# Mutations in a nanobody directed at a desulfoferrodoxin domain protein

The target was a bacterial desulfoferrodoxin ferrous iron-binding domain-containing protein.

Target sequence: MSDRREFLKISLAAAAGMAAAHVLPASAESAALPDGIVYSAEKPGKWSEKVKSHAPVATVNGNKVSVKTEHGMSEEHYIVRHTLVSKTGEVLGEKTFHPSDKEAVSVFEIPAGHTALFATSFCNKHDFWVTAFTI

Starting nanobody (VHH), numbered sequentially along the chain: QVQLQESGGGLVQAGGSLRLSCAASGNTANINFTGWYRQAPGKEREFVAGIFGSILLYADSVKGRFTISRDNAKNTVYLQMNSLKPEDTAVYYCAASYANSEDFYWGQGTQVTVSS

A model of the two together, with the target as the first chain:
């Protein structure tokens, strides 16, 4: 099986030759991301007053999860995209919105074998948000 | 529109506890977020804890020490603050927002001072 997870190991130093080294998965060797790239209700940073409108809310019902970002939708300011992501970083589902959509709501299937997942929400003005949730 | 009144602030020694109350009056229908923010001198106001629908949210700095709860019969949201640290010293504000609105309504704040 030719799984190319090696691409996930690209760091600043590794960008020049990651495929040549036995670079292990990022969990042991990667640097933590700086604050201010990813936002959450737990770490809203400069967007602390926007938690309600930007942190995605995940509601689990059986083998499905509904992800909602309670945010207006317009050409100038909207929720661009949701994803559902596993603890290993695998994207399990995705939905890209159009500014004319009435609301930012997605429903995803939850594959068997997960105890925790991450819902993401990207706003074109207020950055990238993540909510962790359990199943 | 909703009106919010905080109470329960005061002076407490490090390691102590306080319970803040946020009583809502006026138009309380369709509020789907109520929460606590705090502002220390010279700092920006920061999120502390909130109730969004039925989901409880906590900033990392208070998780495990603070507990938010709601008494719907009294239209009151509480913040139980345990294991207080001098770094928790701030004016604590209650904030509320209606469903499908990004606007917040704010209380006037209550001072919490944690002495070492």
């Amino acid at each position: 099986m030719s799984d190319r997870r090696e691409f996930l190991k690209i760091s600043l130093a590794a960008a020049a030759g990651m495929a040549a080294a036995h670079v292990l998965p990022a969990s042991a060797e990667s640097a933590a991301l700086p604050d201010g790239i990813v936002y959450s209700a737990e770490k809203p940073g400069k967007w602390s007053e926007k938690v309600k409108s930007h942190a995605p809310v995940a509601t689990v019902n059986g083998n499905k999860v509904s992800v909602k970002t309670e945010h207006g939708m317009s050409e100038e300011h909207y929720i661009v995209r949701h994803t559902l992501v596993s603890k290993t970083g695998e994207v399990l589902g995705e939905k890209t919105f159009h500014p004319s959509d009435k609301e930012a709501v997605s429903v995803f299937e939850i594959p068997a074998g997960h105890t925790a997942l991450f819902a993401t929400s990207f706003c074109n003005k207020h950055d990238f948000w993540v909510t962790a949730f359990t199943i | 529109q909703v009106q919010l009144q905080e109470s329960g602030g005061g002076l407490v020694q490090a390691g102590g506890s306080l319970r803040l109350s946020c009583a809502a009056s006026g138009n309380t229908a369709n509020i789907n977020f109520t929460g606590w923010y705090r502002q220390a001198p010279g700092k920006e106001r920061e999120f502390v804890a909130g109730i969004f629908g039925s989901i409880l949210l906590y900033a990392d700095s208070v998780k495990g020490r603070f507990t938010i709860s709601r008494d719907n019969a009294k239209n009151t949201v509480y913040l139980q603050m345990n294991s207080l640290k001098p770094e928790d010293t701030a004016v604590y504000y209650c904030a509320a927002s209606y469903a499908n609105s990004e606007d917040f309504y704010w209380g006037q704040g209550t001072q919490v001072t944690v002495s070492s």

All structures and binding outcomes were computed, and none was measured.

## L to Y at position 57

When introduced into the starting design, the initial reference, L to Y at position 57 was predicted to impair binding. In CDR2, L57 had rested against target A41, whereas the mutant could not be placed on the target with confidence. A rigid, hydroxyl-bearing ring may have suited this small nonpolar contact less well than leucine.

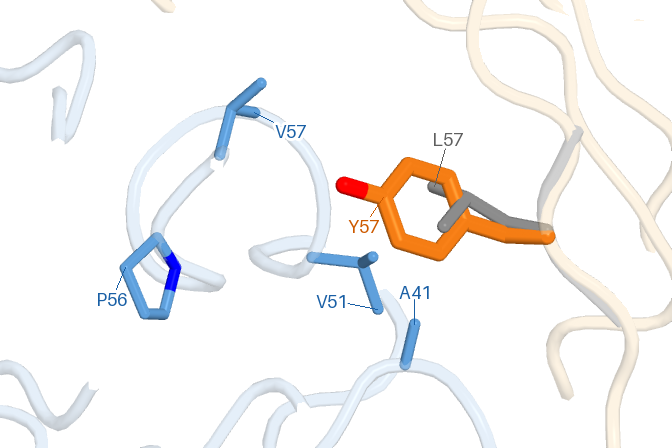
L to Y at position 57, overlaid on the reference pose, with the old side chain in gray, the new in orange and target A41, V51, P56 and V57 in blue. Only one of the repeated predictions is pictured each time, with dashes for its possible hydrogen bonds; the text counts only contacts that most of the models share.

## Y to F at position 98

With Y to F at position 98, predicted affinity was lower than that of the reference. Y98, in CDR3, had formed a hydrogen bond to target K52 through its backbone, which phenylalanine could also have supplied. The mutant nevertheless had no reliable pose, and the contacts did not explain why the hydroxyl mattered.

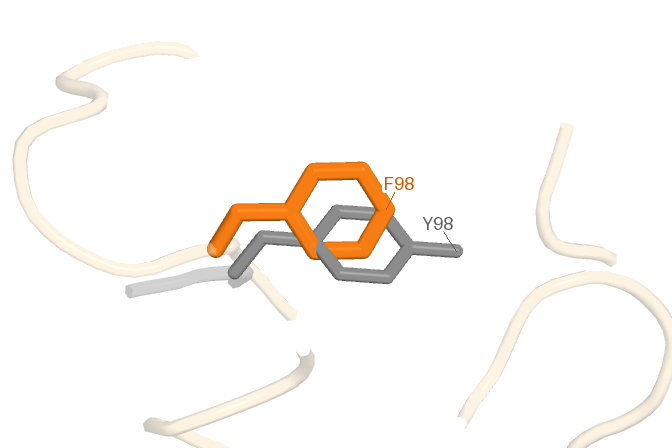
Y to F at position 98, with no target residue near enough to be drawn.

## F to D at position 104

The prediction for F to D at position 104 was that binding went down. The ring of this CDR3 residue had lain against target K52, and the mutant's placement was uncertain. Although aspartate can pair with lysine, it removed nonpolar surface and may have been repelled by nearby target E49.

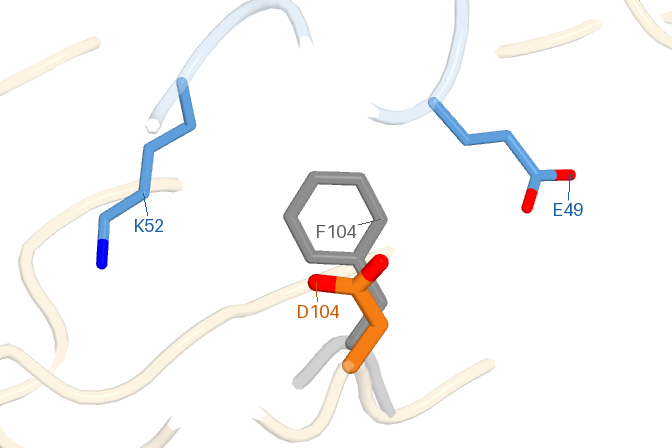
F to D at position 104, overlaid on the reference pose, with target E49 and K52.

## F to L at position 104

For F to L at position 104, predicted affinity rose sharply relative to the reference. Whereas phenylalanine had contacted target K52, leucine lay against target E49. The backbone hydrogen bond to target S48 passed from binder R45 to F47, binder N100 gained a hydrogen bond to target K68, and binder E102 met target H71. The smaller, still hydrophobic side chain probably let CDR3 settle more favorably. This mutant became the reference.

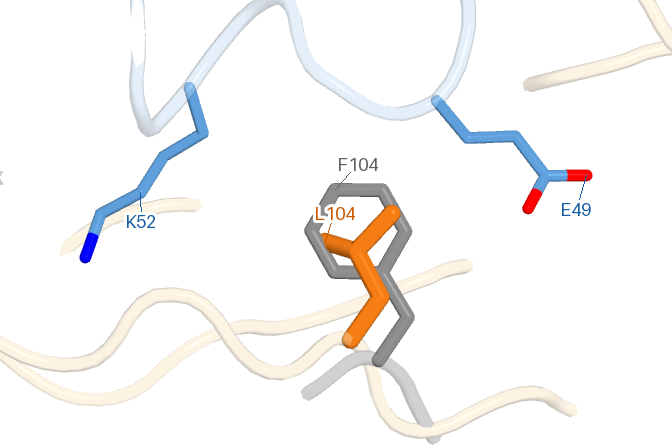
F to L at position 104, with target E49 and K52.

## F to A at position 33

Introduced into the new reference, F to A at position 33 severely impaired predicted binding. F33, in CDR1, had pressed against target K52, and no dependable complex emerged with alanine. An aromatic ring can cover the hydrocarbon stem of a lysine, a role for which a methyl group was presumably too small.

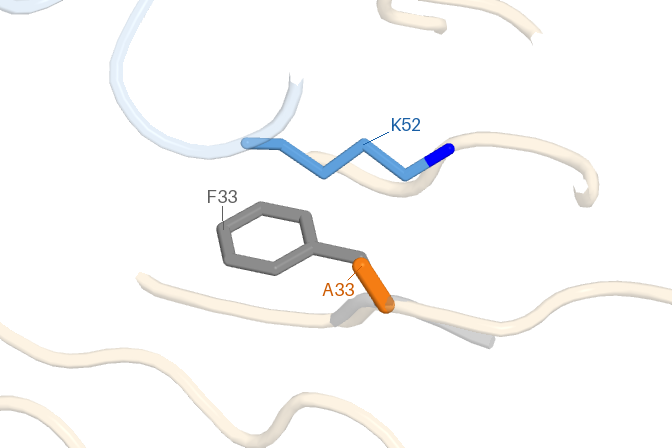
F to A at position 33, overlaid on the reference pose, with target K52.

## S to N at position 97

The computed affinity of the mutant with S to N at position 97 was far lower than that of the reference. S97, in CDR3, had both touched and hydrogen-bonded to target K52. Asparagine can also accept a hydrogen bond, but its larger amide may have crowded the lysine; the mutant's pose was too uncertain to confirm this.

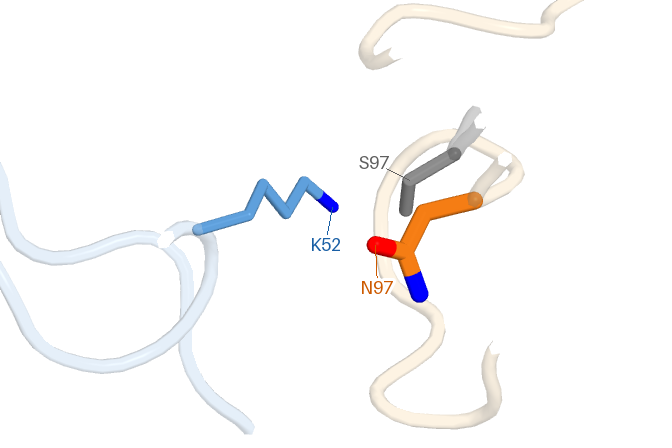
S to N at position 97, with target K52.

## S to T at position 101

For S to T at position 101, the prediction was that binding stayed about flat. Both residues formed a hydrogen bond from the CDR3 backbone to target K52. Because that bond did not involve the side chain, the added methyl group was apparently tolerated without benefit. The reference kept its serine.

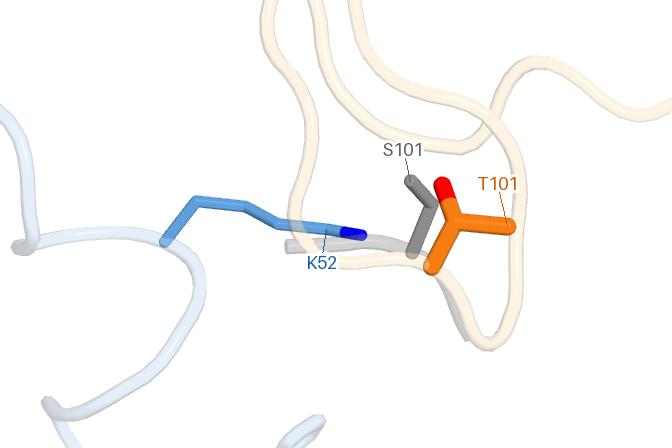
S to T at position 101, with target K52.

## F to G at position 33

With F to G at position 33, modelled affinity fell steeply relative to the reference. Glycine only grazed target K52, where the ring had made close contact. Among other shifts, binder F52 lost target E70, and binder D60 lost its packing against target K43 and approached the like-charged target E42. A gained contact between binder I55 and target V57 evidently did not compensate, suggesting that the ring helped to position the wider interface.

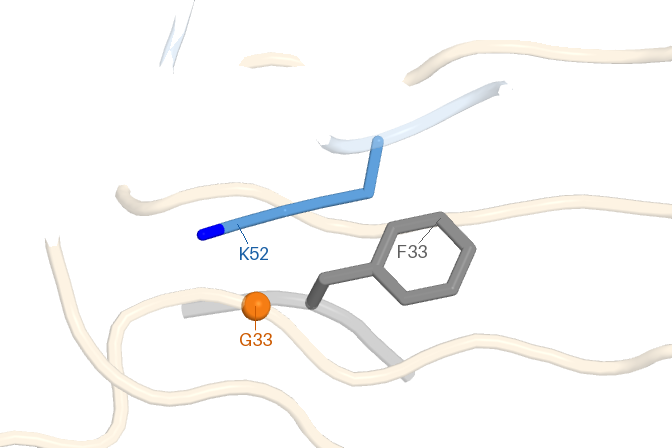
F to G at position 33, with target K52.

## L to H at position 57

When introduced into the reference, L to H at position 57 was expected to impair binding. Histidine retained the contact with target A41 and added a hydrogen bond to target E42. However, binder K63 lost its salt bridge to that glutamate, and binder F52 exchanged target E70 for V51. The new bond may have been worth less than what it displaced, and histidine, like tyrosine, seemed a poorer fit than leucine.

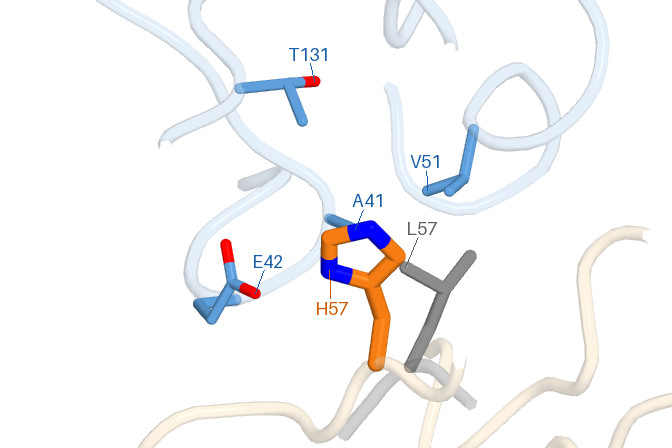
L to H at position 57, with target A41, E42, V51 and T131.

## N to G at position 32

Predicted affinity with N to G at position 32 was much lower than that of the reference. N32, in CDR1, had hydrogen-bonded to target K52 and E70, and the mutant had no well-defined binding mode. Glycine left no side chain to meet either residue and may also have loosened the loop.

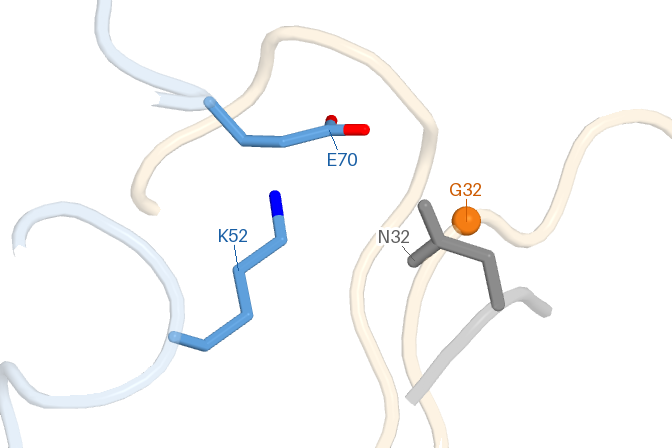
N to G at position 32, with target K52 and E70.

## L to R at position 104

The computed outcome for L to R at position 104 was a large drop in binding. Leucine had lain against target E49, with which arginine might in principle have formed a salt bridge, but no trustworthy pose was obtained. Together with the aspartate mutant, this suggested that the position accommodated neither charge well.

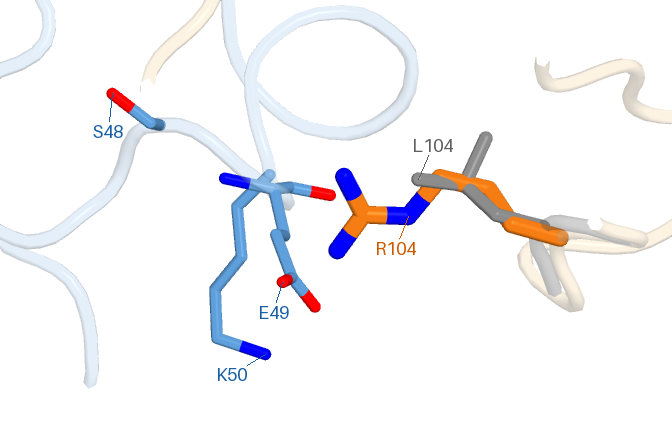
L to R at position 104, overlaid on the reference pose, with target S48, E49 and K50.

## L to V at position 104

For L to V at position 104, predicted affinity fell far below that of the reference, and the binder's placement became doubtful. Valine is shorter than leucine and branches closer to the backbone, so it may have failed to reach target E49 or altered the course of CDR3. Hydrophobicity alone appeared insufficient here.

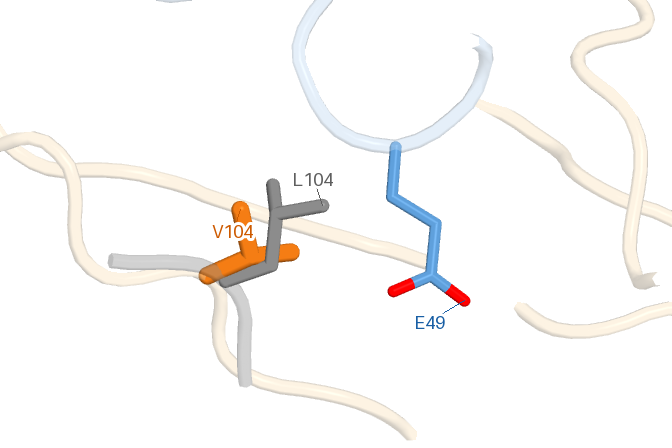
L to V at position 104, with target E49.

## F to N at position 33

In this binder, F to N at position 33 greatly impaired modelled binding. No convincing complex remained once the ring beside target K52 had been replaced. A short polar amide, like alanine and glycine, probably could not provide a broad surface for the lysine to lie against.

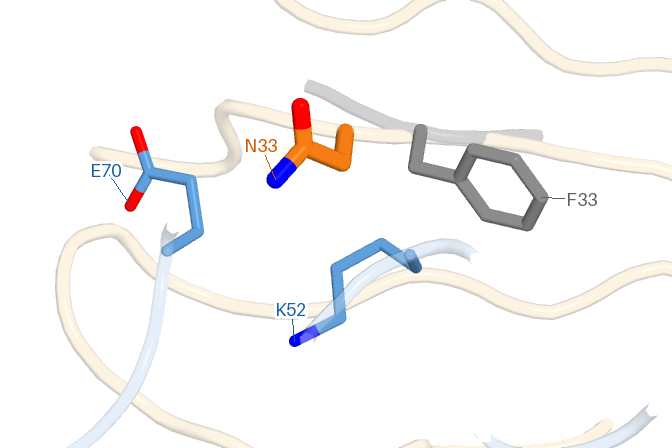
F to N at position 33, with target K52 and E70.

## Y to T at position 58

With Y to T at position 58, predicted affinity was about the same as that of the reference. Either residue at this CDR2 position only brushed target A41 and E42, which may explain the tolerance. Binder Y37 lost its hydrogen bond to the target S48 backbone, K63 its salt bridge to target E42, and L104 its contact with target E49, all at no evident cost. The mutation was not carried forward.

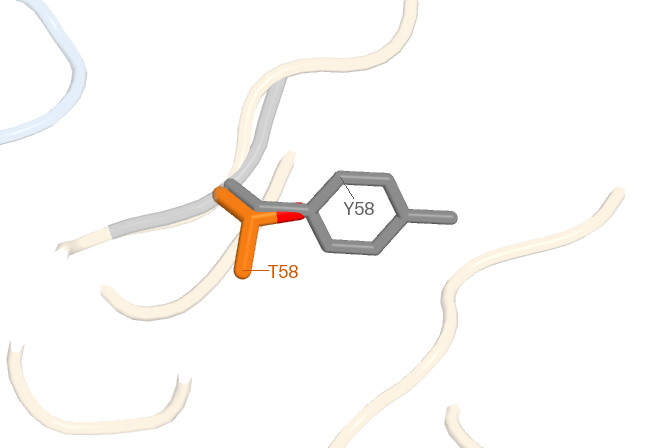
Y to T at position 58, with no target residue near enough to be drawn.

## A to Y at position 59

The prediction for A to Y at position 59 was that binding went down. A59, in CDR2, had scarcely reached target A41 and E42, whereas tyrosine lay against target E42 and P44. The contacts did not explain the decline, but showed that a bulkier residue could touch more of the target without improving the design.

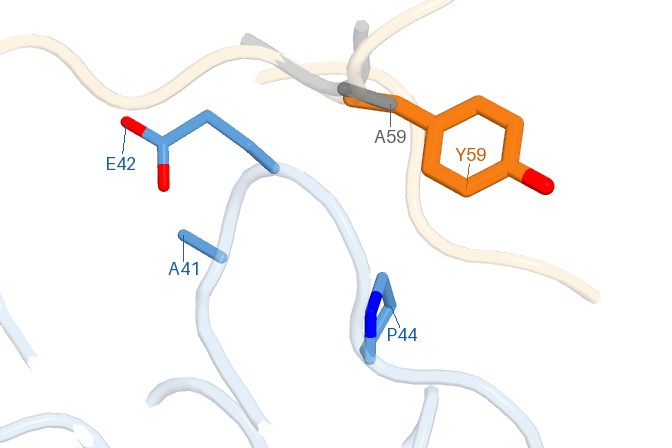
A to Y at position 59, with target A41, E42 and P44.

## F to Y at position 33

For F to Y at position 33, computed affinity rose greatly relative to the reference. Tyrosine preserved the ring contact with target K52. Elsewhere, binder F47 gained target P44, while binder Y37 lost its interactions with target S48 and E49. The hydroxyl may have suited the polar surroundings, but it formed no identified hydrogen bond to the target, so the size of the gain remained unexplained. This mutant, which retained L104, became the reference.

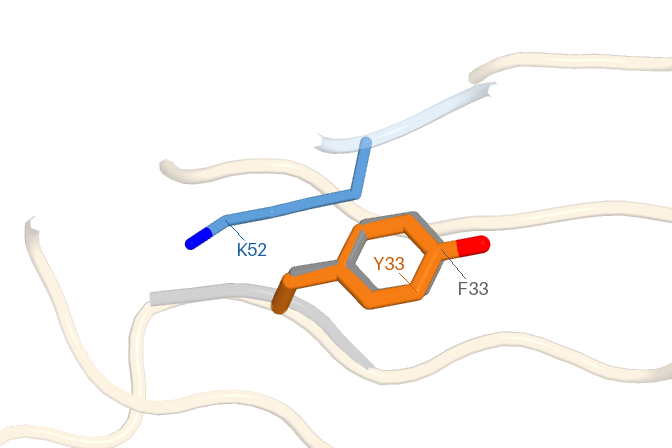
F to Y at position 33, with target K52.

## N to I at position 32

When introduced into that reference, N to I at position 32 was predicted to improve binding. Isoleucine gave up the hydrogen bonds to target K52 and E70 and instead leaned against E70. In CDR3, N100 gained hydrogen bonds to target E103 and, backbone to backbone, G72, while binder E102 gained one to target H71. Set beside the glycine mutant, this suggested that bulk mattered more than polarity at position 32. The mutation joined Y33 and L104 in the reference.

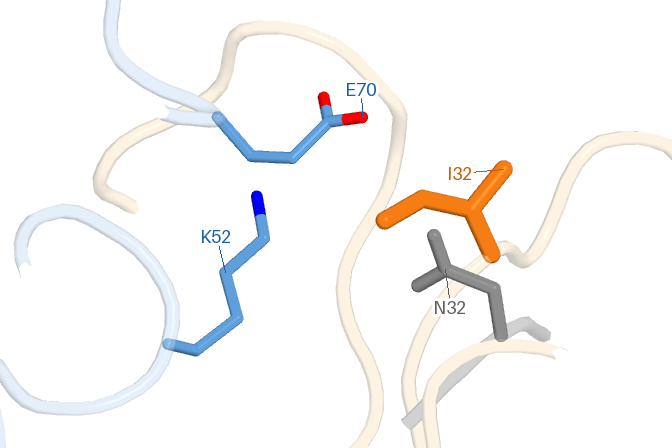
N to I at position 32, with target K52 and E70.

## I to Y at position 55

The expected affinity of the mutant with I to Y at position 55 was far lower than that of the reference. I55, in CDR2, had made only glancing contact with target V57 and A58, yet the mutant could not be positioned reliably. There may have been too little room for a long aromatic side chain beside this target strand.

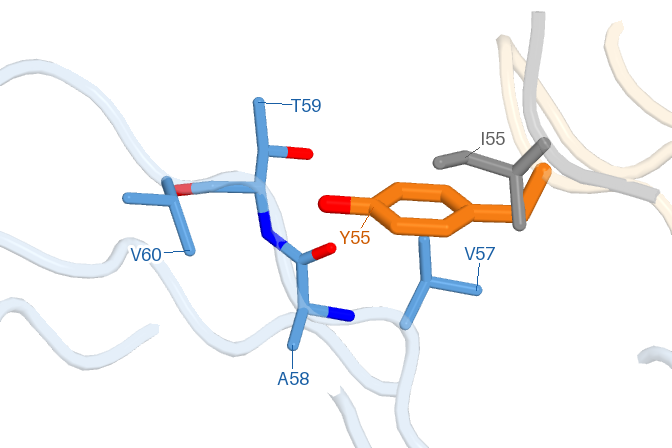
I to Y at position 55, overlaid on the reference pose, with target V57, A58, T59 and V60.

## The resulting design and the preferences of the target

The best design combined N to I at position 32, F to Y at position 33 and F to L at position 104, and was predicted to bind far better than the starting nanobody.

Final sequence: QVQLQESGGGLVQAGGSLRLSCAASGNTANIIYTGWYRQAPGKEREFVAGIFGSILLYADSVKGRFTISRDNAKNTVYLQMNSLKPEDTAVYYCAASYANSEDLYWGQGTQVTVSS

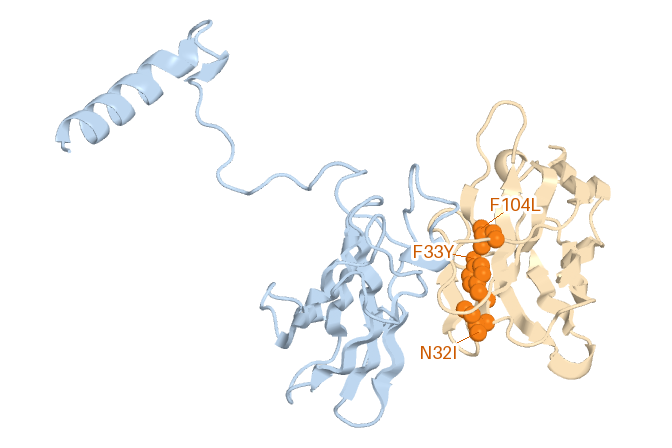
The whole final complex, with the target in pale blue, the binder in pale orange and the side chains that differ from the start as orange spheres.

The predictions favored a binder that enclosed target K52, with aromatic rings at binder positions 33 and 52, a small hydrogen-bonding serine at 97, and backbone hydrogen bonds from 98 and 101. Tyrosine was preferred to phenylalanine at both 33 and 98. Polar CDR3 residues extended the interface, N100 reaching target K68, E70, G72 and E103, and E102 reaching target S53, H71 and H77. In the framework, R45 and W106 met target E49, F47 covered target A41, S48 and V51, and D60 and K63 engaged target E42. These framework residues, like F52, N100 and E102, were never mutated, so their roles rested on modelled contacts alone.

Branched aliphatic side chains were favored elsewhere: isoleucine at 32 against target E70, leucine at 57 against target A41, and specifically leucine at 104, which was not among the final design's contacts and may have acted by shaping CDR3. Positions 58 and 101 tolerated threonine. The predictions disfavored small or nonaromatic residues at 33, glycine at 32, asparagine at 97, charge or valine at 104, and the rings tried at 55, 57 and 59.